# Tuning a helical minibinder against a Paraburkholderia response regulator

Target, a Paraburkholderia response regulator (possibly just one domain of it): MGRRIAIAQTRLMDQSFAKLPVYVIEDSALVLRQLVALVRATGLAEVVGTADDANKALSDIASLRPDVVLIDLHLRVGSGMDVIAGMKQAGCPAISIALTNHATQMVRDAACAAGVDYFYDKTSEFMLAIARIGEIARARVAREDRH

Starting minibinder, 94 residues: MSSEEIYKKLKKIERKLERLAEREGNPADEVALPMGLLSIQSFLDSFDDFSPEEVKDKIRKVIKVMREAAKEAKNFSKELEKIVKPLEEILEKV

The site combined a largely hydrophobic patch on the target's helices (Leu30, Val31, Gln34, Leu35, Leu38, Phe126, Met127) with a polar region around Asn101, His102 and Asp121 through Ser124. The binder's second helix lay across both, while its third helix met the polar region and Phe126.

All structures and outcomes here were computed, with a model's assessment of the interface standing in for any experiment. Each mutant was made from, and compared with, the best design so far, called the template.

## 1. K61R

Lys61, in the binder's third helix, rested against target Ser124. With arginine there, predicted binding was essentially unchanged, and the template stayed. Arg61 added a salt bridge to target Asp121 and a hydrogen bond to Ser124. Such polar contacts compete with water, which may explain why they brought no net gain.

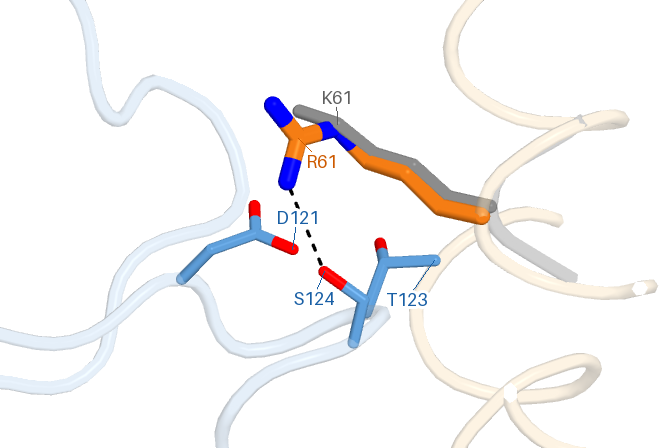
K61R beside target Asp121, Thr123 and Ser124, with the old side chain gray, the new one orange and target residues blue. The close-ups each come from a single predicted structure, whose polar contacts are dashed; the discussion ignores those that don't recur across predictions.

## 2. E14M

Glu14, in the binder's first helix, only grazed target Leu30. The methionine mutant was a poorer predicted binder and was dropped. Met14 did pack against Leu30, but contacts shifted along the second helix, where binder Gln41 lost its hydrogen bond to target Gln34. Removing the charge may have disturbed how that helix sat.

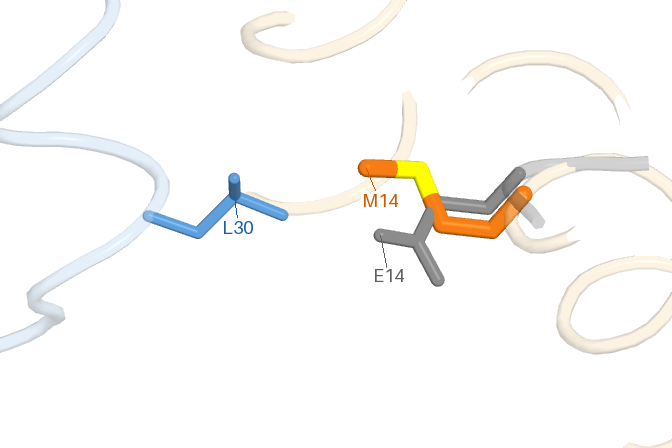
E14M with target Leu30.

## 3. V65N

Binder Val65, in the third helix, lay against target Ser124 and Phe126. Predicted affinity fell with asparagine, so valine stayed. Asn65 still touched Phe126 and hydrogen-bonded to the backbone of target Thr123, but binder Ser39 lost its own bond to that backbone. The mutation seemingly traded one hydrogen bond for another while putting a polar group where a nonpolar one fitted better.

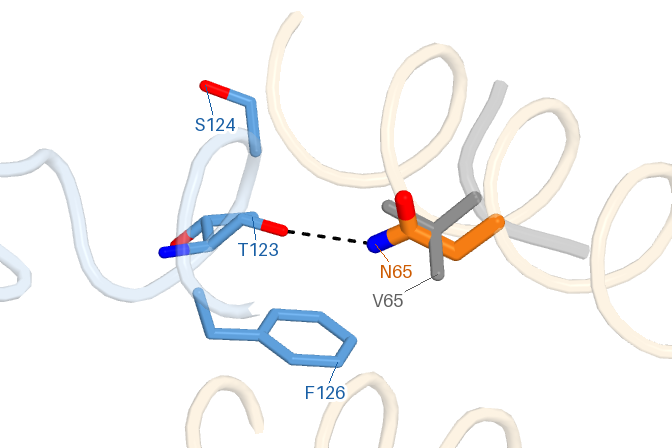
V65N with target Thr123, Ser124 and Phe126.

## 4. E14Q

Binder Glu14, at the fringe of target Leu30, next became its uncharged counterpart. The calculation disfavored this mutant, and it was discarded. Gln14 hardly reached Leu30 either, and the second helix's contacts shifted much as with methionine. Both replacements removed a negative charge, suggesting an indirect role for it that the contacts did not reveal.

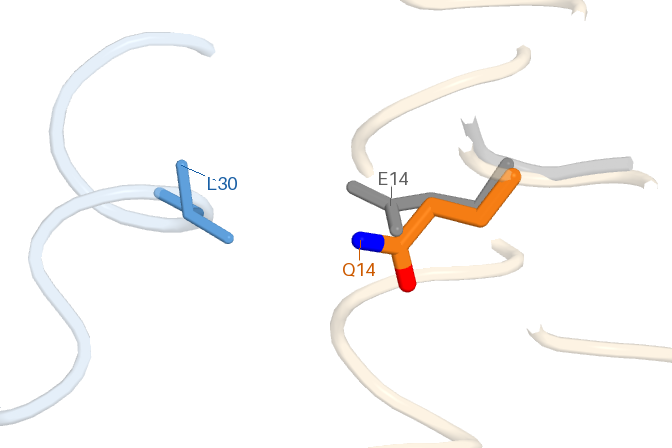
E14Q with target Leu30.

## 5. V62Y

Val62, in the binder's third helix, made only glancing contact with target Thr123. Tyrosine sharply reduced predicted binding and was rejected. Tyr62 found no consistent partner on the target, so the contacts left the drop unexplained. The large ring may have disrupted the binder's own packing.

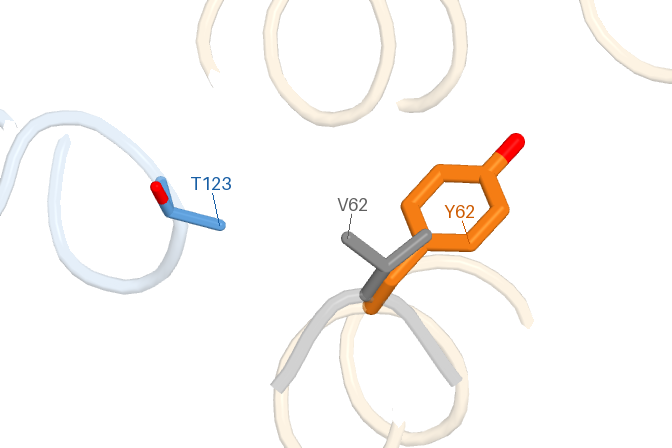
V62Y with target Thr123.

## 6. S42H

Ser42, in the binder's second helix, sat against target Lys122 and shared a backbone hydrogen bond with target Asn101. The histidine mutant was a far poorer predicted binder and was set aside. It could not be placed reliably on the target, plausibly because the space that held serine was too tight for a ring.

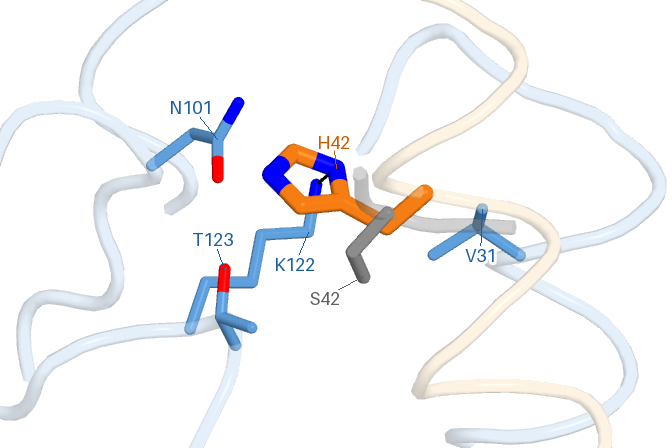
S42H with target Val31, Asn101, Lys122 and Thr123.

## 7. K58Q

Lys58, in the binder's third helix, formed a salt bridge with target Asp121, hydrogen-bonded to the Asn101 backbone, and both packed against and hydrogen-bonded to Thr123. With glutamine, predicted affinity rose, and this mutant became the template.

Gln58 kept only the Thr123 contacts, while binder Lys61 now packed against target Asp121 and Thr123. Binder Asp49 also lost a hydrogen bond to target His102. A neutral amide may have been easier to bury here, leaving Asp121 to the nearby lysine.

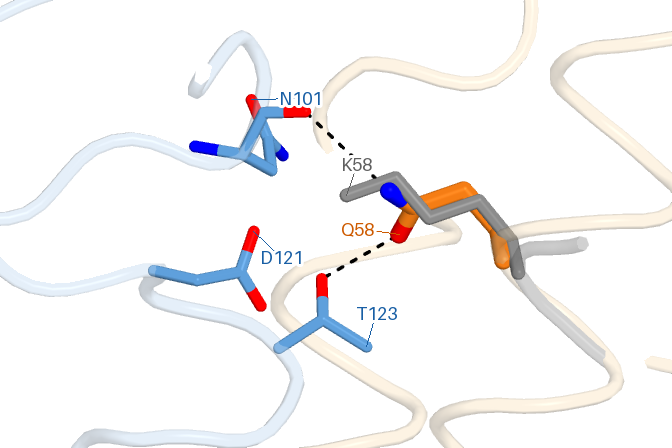
K58Q with target Asn101, Asp121 and Thr123.

## 8. L38V

The binder's Leu38, in the second helix, nestled among target Val31, Gln34, Leu35 and Phe126. Shortening it to valine caused a steep fall in predicted affinity, so leucine stayed. Val38 no longer reached Val31, and binder Gln41 lost its hydrogen bond to Gln34. Valine probably underfilled the hydrophobic patch, and its branching near the backbone is also less suited to helices.

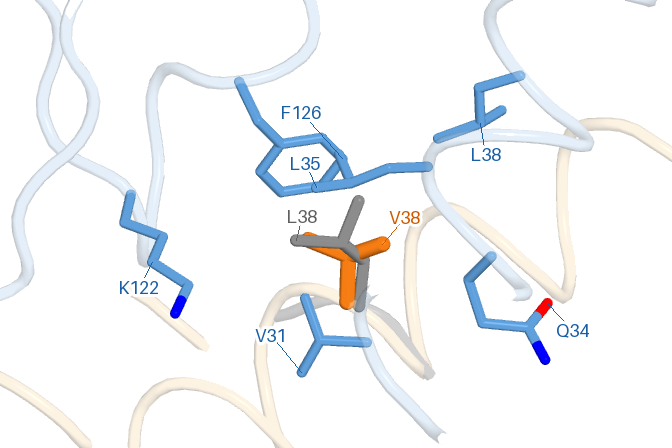
L38V with target Val31, Gln34, Leu35, Leu38, Lys122 and Phe126.

## 9. Q41L

Binder Gln41, a turn further along, lay against target Leu30 and hydrogen-bonded to target Gln34. Predicted binding was reduced with leucine, and the template stood. Leu41 kept the Leu30 contact but could not hydrogen-bond, and binder Asp49 lost its packing against target His102. This position appeared to prefer a polar tip, despite its greasy neighbor.

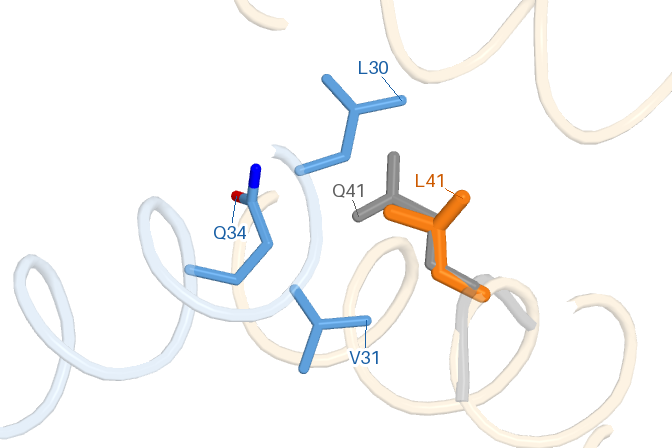
Q41L with target Leu30, Val31 and Gln34.

## 10. S39L

Ser39, in the binder's second helix, hydrogen-bonded to the backbone of target Thr123 and touched Phe126. The calculation strongly disfavored leucine, which was not kept. No trustworthy binding arrangement emerged. Leucine lacks the hydroxyl and is much bulkier, so it probably kept the helix from approaching the target's backbone.

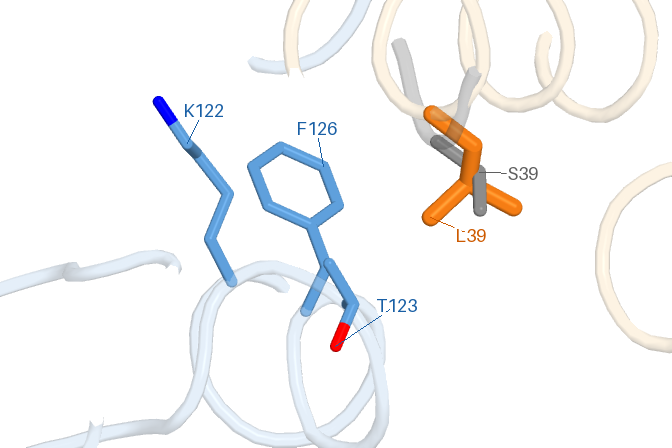
S39L with target Lys122, Thr123 and Phe126.

## 11. K61Y

In the K58Q template, binder Lys61 lay along target Asp121, Thr123 and Ser124 and formed a salt bridge with Asp121. Tyrosine made a much poorer predicted binder and was discarded. Its placement on the target was uncertain. Since arginine had been tolerated in the starting design, this position likely needed a flexible, positive side chain.

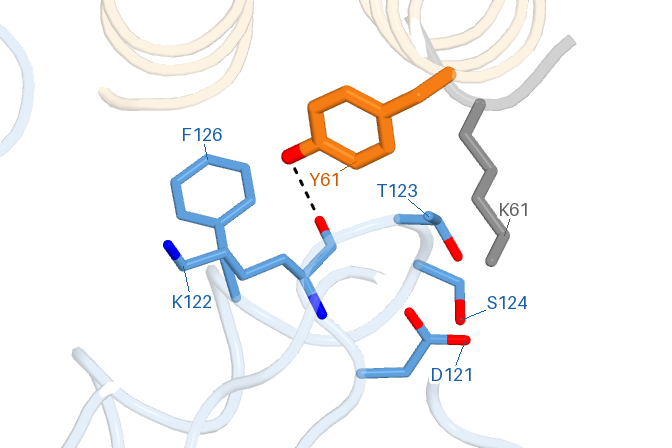
K61Y with target Asp121, Lys122, Thr123, Ser124 and Phe126.

## 12. S42D

Binder Ser42, still against target Lys122 and Asn101, was changed to aspartate. Predicted affinity fell steeply, and serine stayed. As with histidine, no dependable complex was found. The nearby lysine might have offered a charge partner, but both results suggested too little room for anything larger than serine.

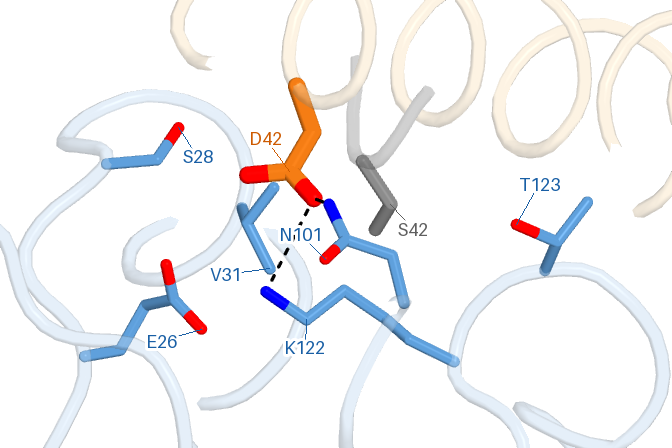
S42D with target Glu26, Ser28, Val31, Asn101, Lys122 and Thr123.

## 13. S46N

Ser46, late in the binder's second helix, hydrogen-bonded to target Asn101. Asparagine greatly reduced predicted binding and was rejected. Asn46 kept that bond and added another to target His74, while binder Asp49 lost contact with target His102. The contacts did not explain so large a drop, though the longer side chain may have pushed this end of the helix outward.

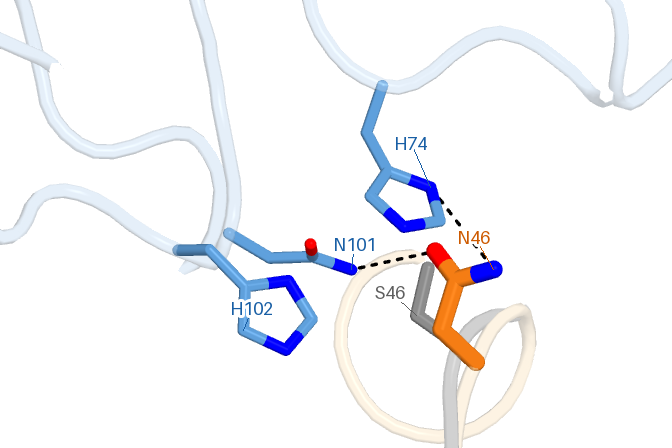
S46N with target His74, Asn101 and His102.

## 14. P34A

Pro34, early in the binder's second helix, packed against target Ala37 and Leu38. The alanine mutant was a far better predicted binder and became the template, retaining K58Q.

Ala34 touched only target Leu38, and binder Gln41 lost its hydrogen bond to target Gln34, so added contacts were not the explanation. Proline lacks the backbone NH used in helical hydrogen bonds, whereas alanine forms helices readily. A more regular helix may have seated the binder's hydrophobic face better.

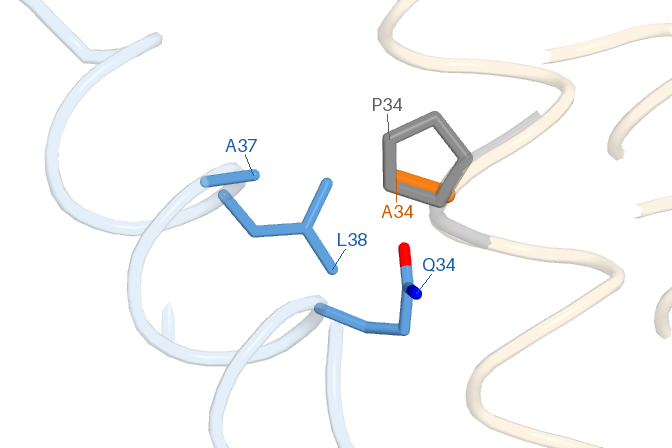
P34A with target Gln34, Ala37 and Leu38.

## 15. L38V

This mutation was repeated in the template carrying Ala34, where binder Leu38 still contacted target Val31, Gln34, Leu35 and Phe126. The calculation disfavored it, though less severely than before, and leucine remained. Val38 again fell short of Val31, supporting the inference that the patch needed leucine's reach.

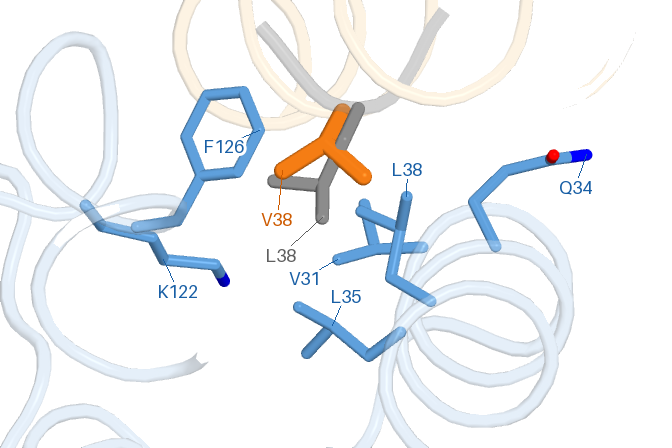
L38V with target Val31, Gln34, Leu35, Leu38, Lys122 and Phe126.

## 16. Q41L

Binder Gln41, which now only packed against target Leu30, was again changed to leucine. Predicted binding was sharply reduced, with no reliable placement on the target, and the mutant was dropped. This template already lacked the hydrogen bond to target Gln34, so that bond could not alone explain the preference for glutamine. Its polarity or shape may have mattered instead.

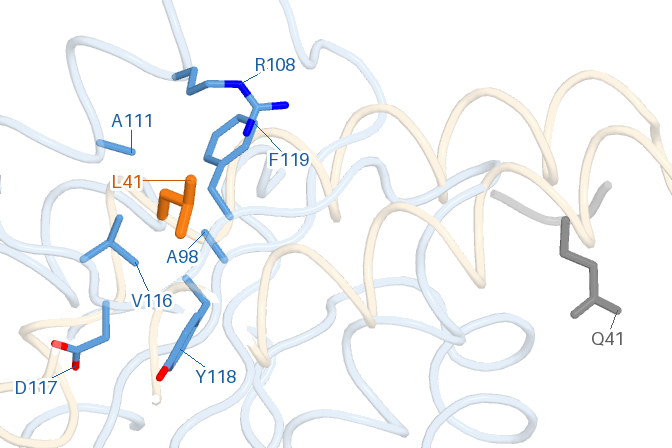
Q41L laid onto the earlier design's pose, with target Ala98, Arg108, Ala111, Val116, Asp117, Tyr118 and Phe119.

## What the target wants from a binder

The best design carried K58Q and P34A. Its interface was modelled with confidence, and it was a far better predicted binder than the starting design.

Final sequence: MSSEEIYKKLKKIERKLERLAEREGNPADEVALAMGLLSIQSFLDSFDDFSPEEVKDQIRKVIKVMREAAKEAKNFSKELEKIVKPLEEILEKV

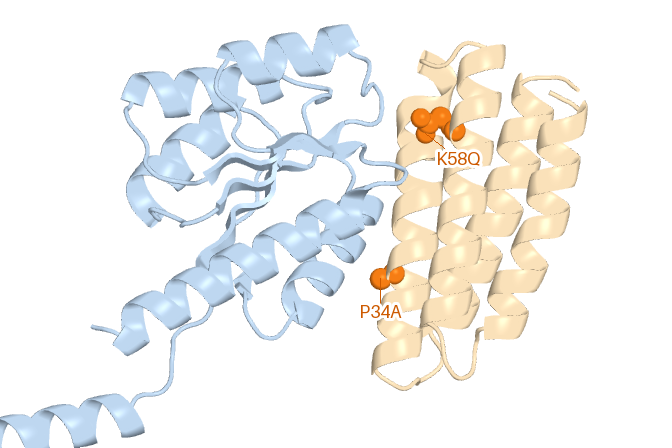
The final complex, target pale blue and binder pale orange, with side chains that differ from the start as orange spheres.

On the hydrophobic patch, the predictions favored a full-length leucine at binder position 38 to reach target Val31, nonpolar Val65 beside target Phe126, and alanine over proline at binder position 34. Binder Met35 and Leu37 also packed there but were never varied. At the margin near target Leu30, the calculation preferred binder Gln41 and Glu14, for less clear reasons.

Against the polar region, the predictions favored small serines at binder positions 39, 42 and 46, near the target's Thr123 backbone, Lys122 and Asn101. They also favored neutral glutamine at binder position 58, hydrogen-bonded to target Thr123 and, in the final model, the Asn101 backbone. Binder position 61 suited a flexible positive residue facing target Asp121.

The changes to avoid, by these predictions, were enlarging the serines, shortening binder Leu38, making position 41 greasy or position 65 polar, neutralizing Glu14, and putting tyrosine at 61 or 62. Fit appeared to matter more than added contacts, since both retained mutations gave up interactions and still raised predicted affinity.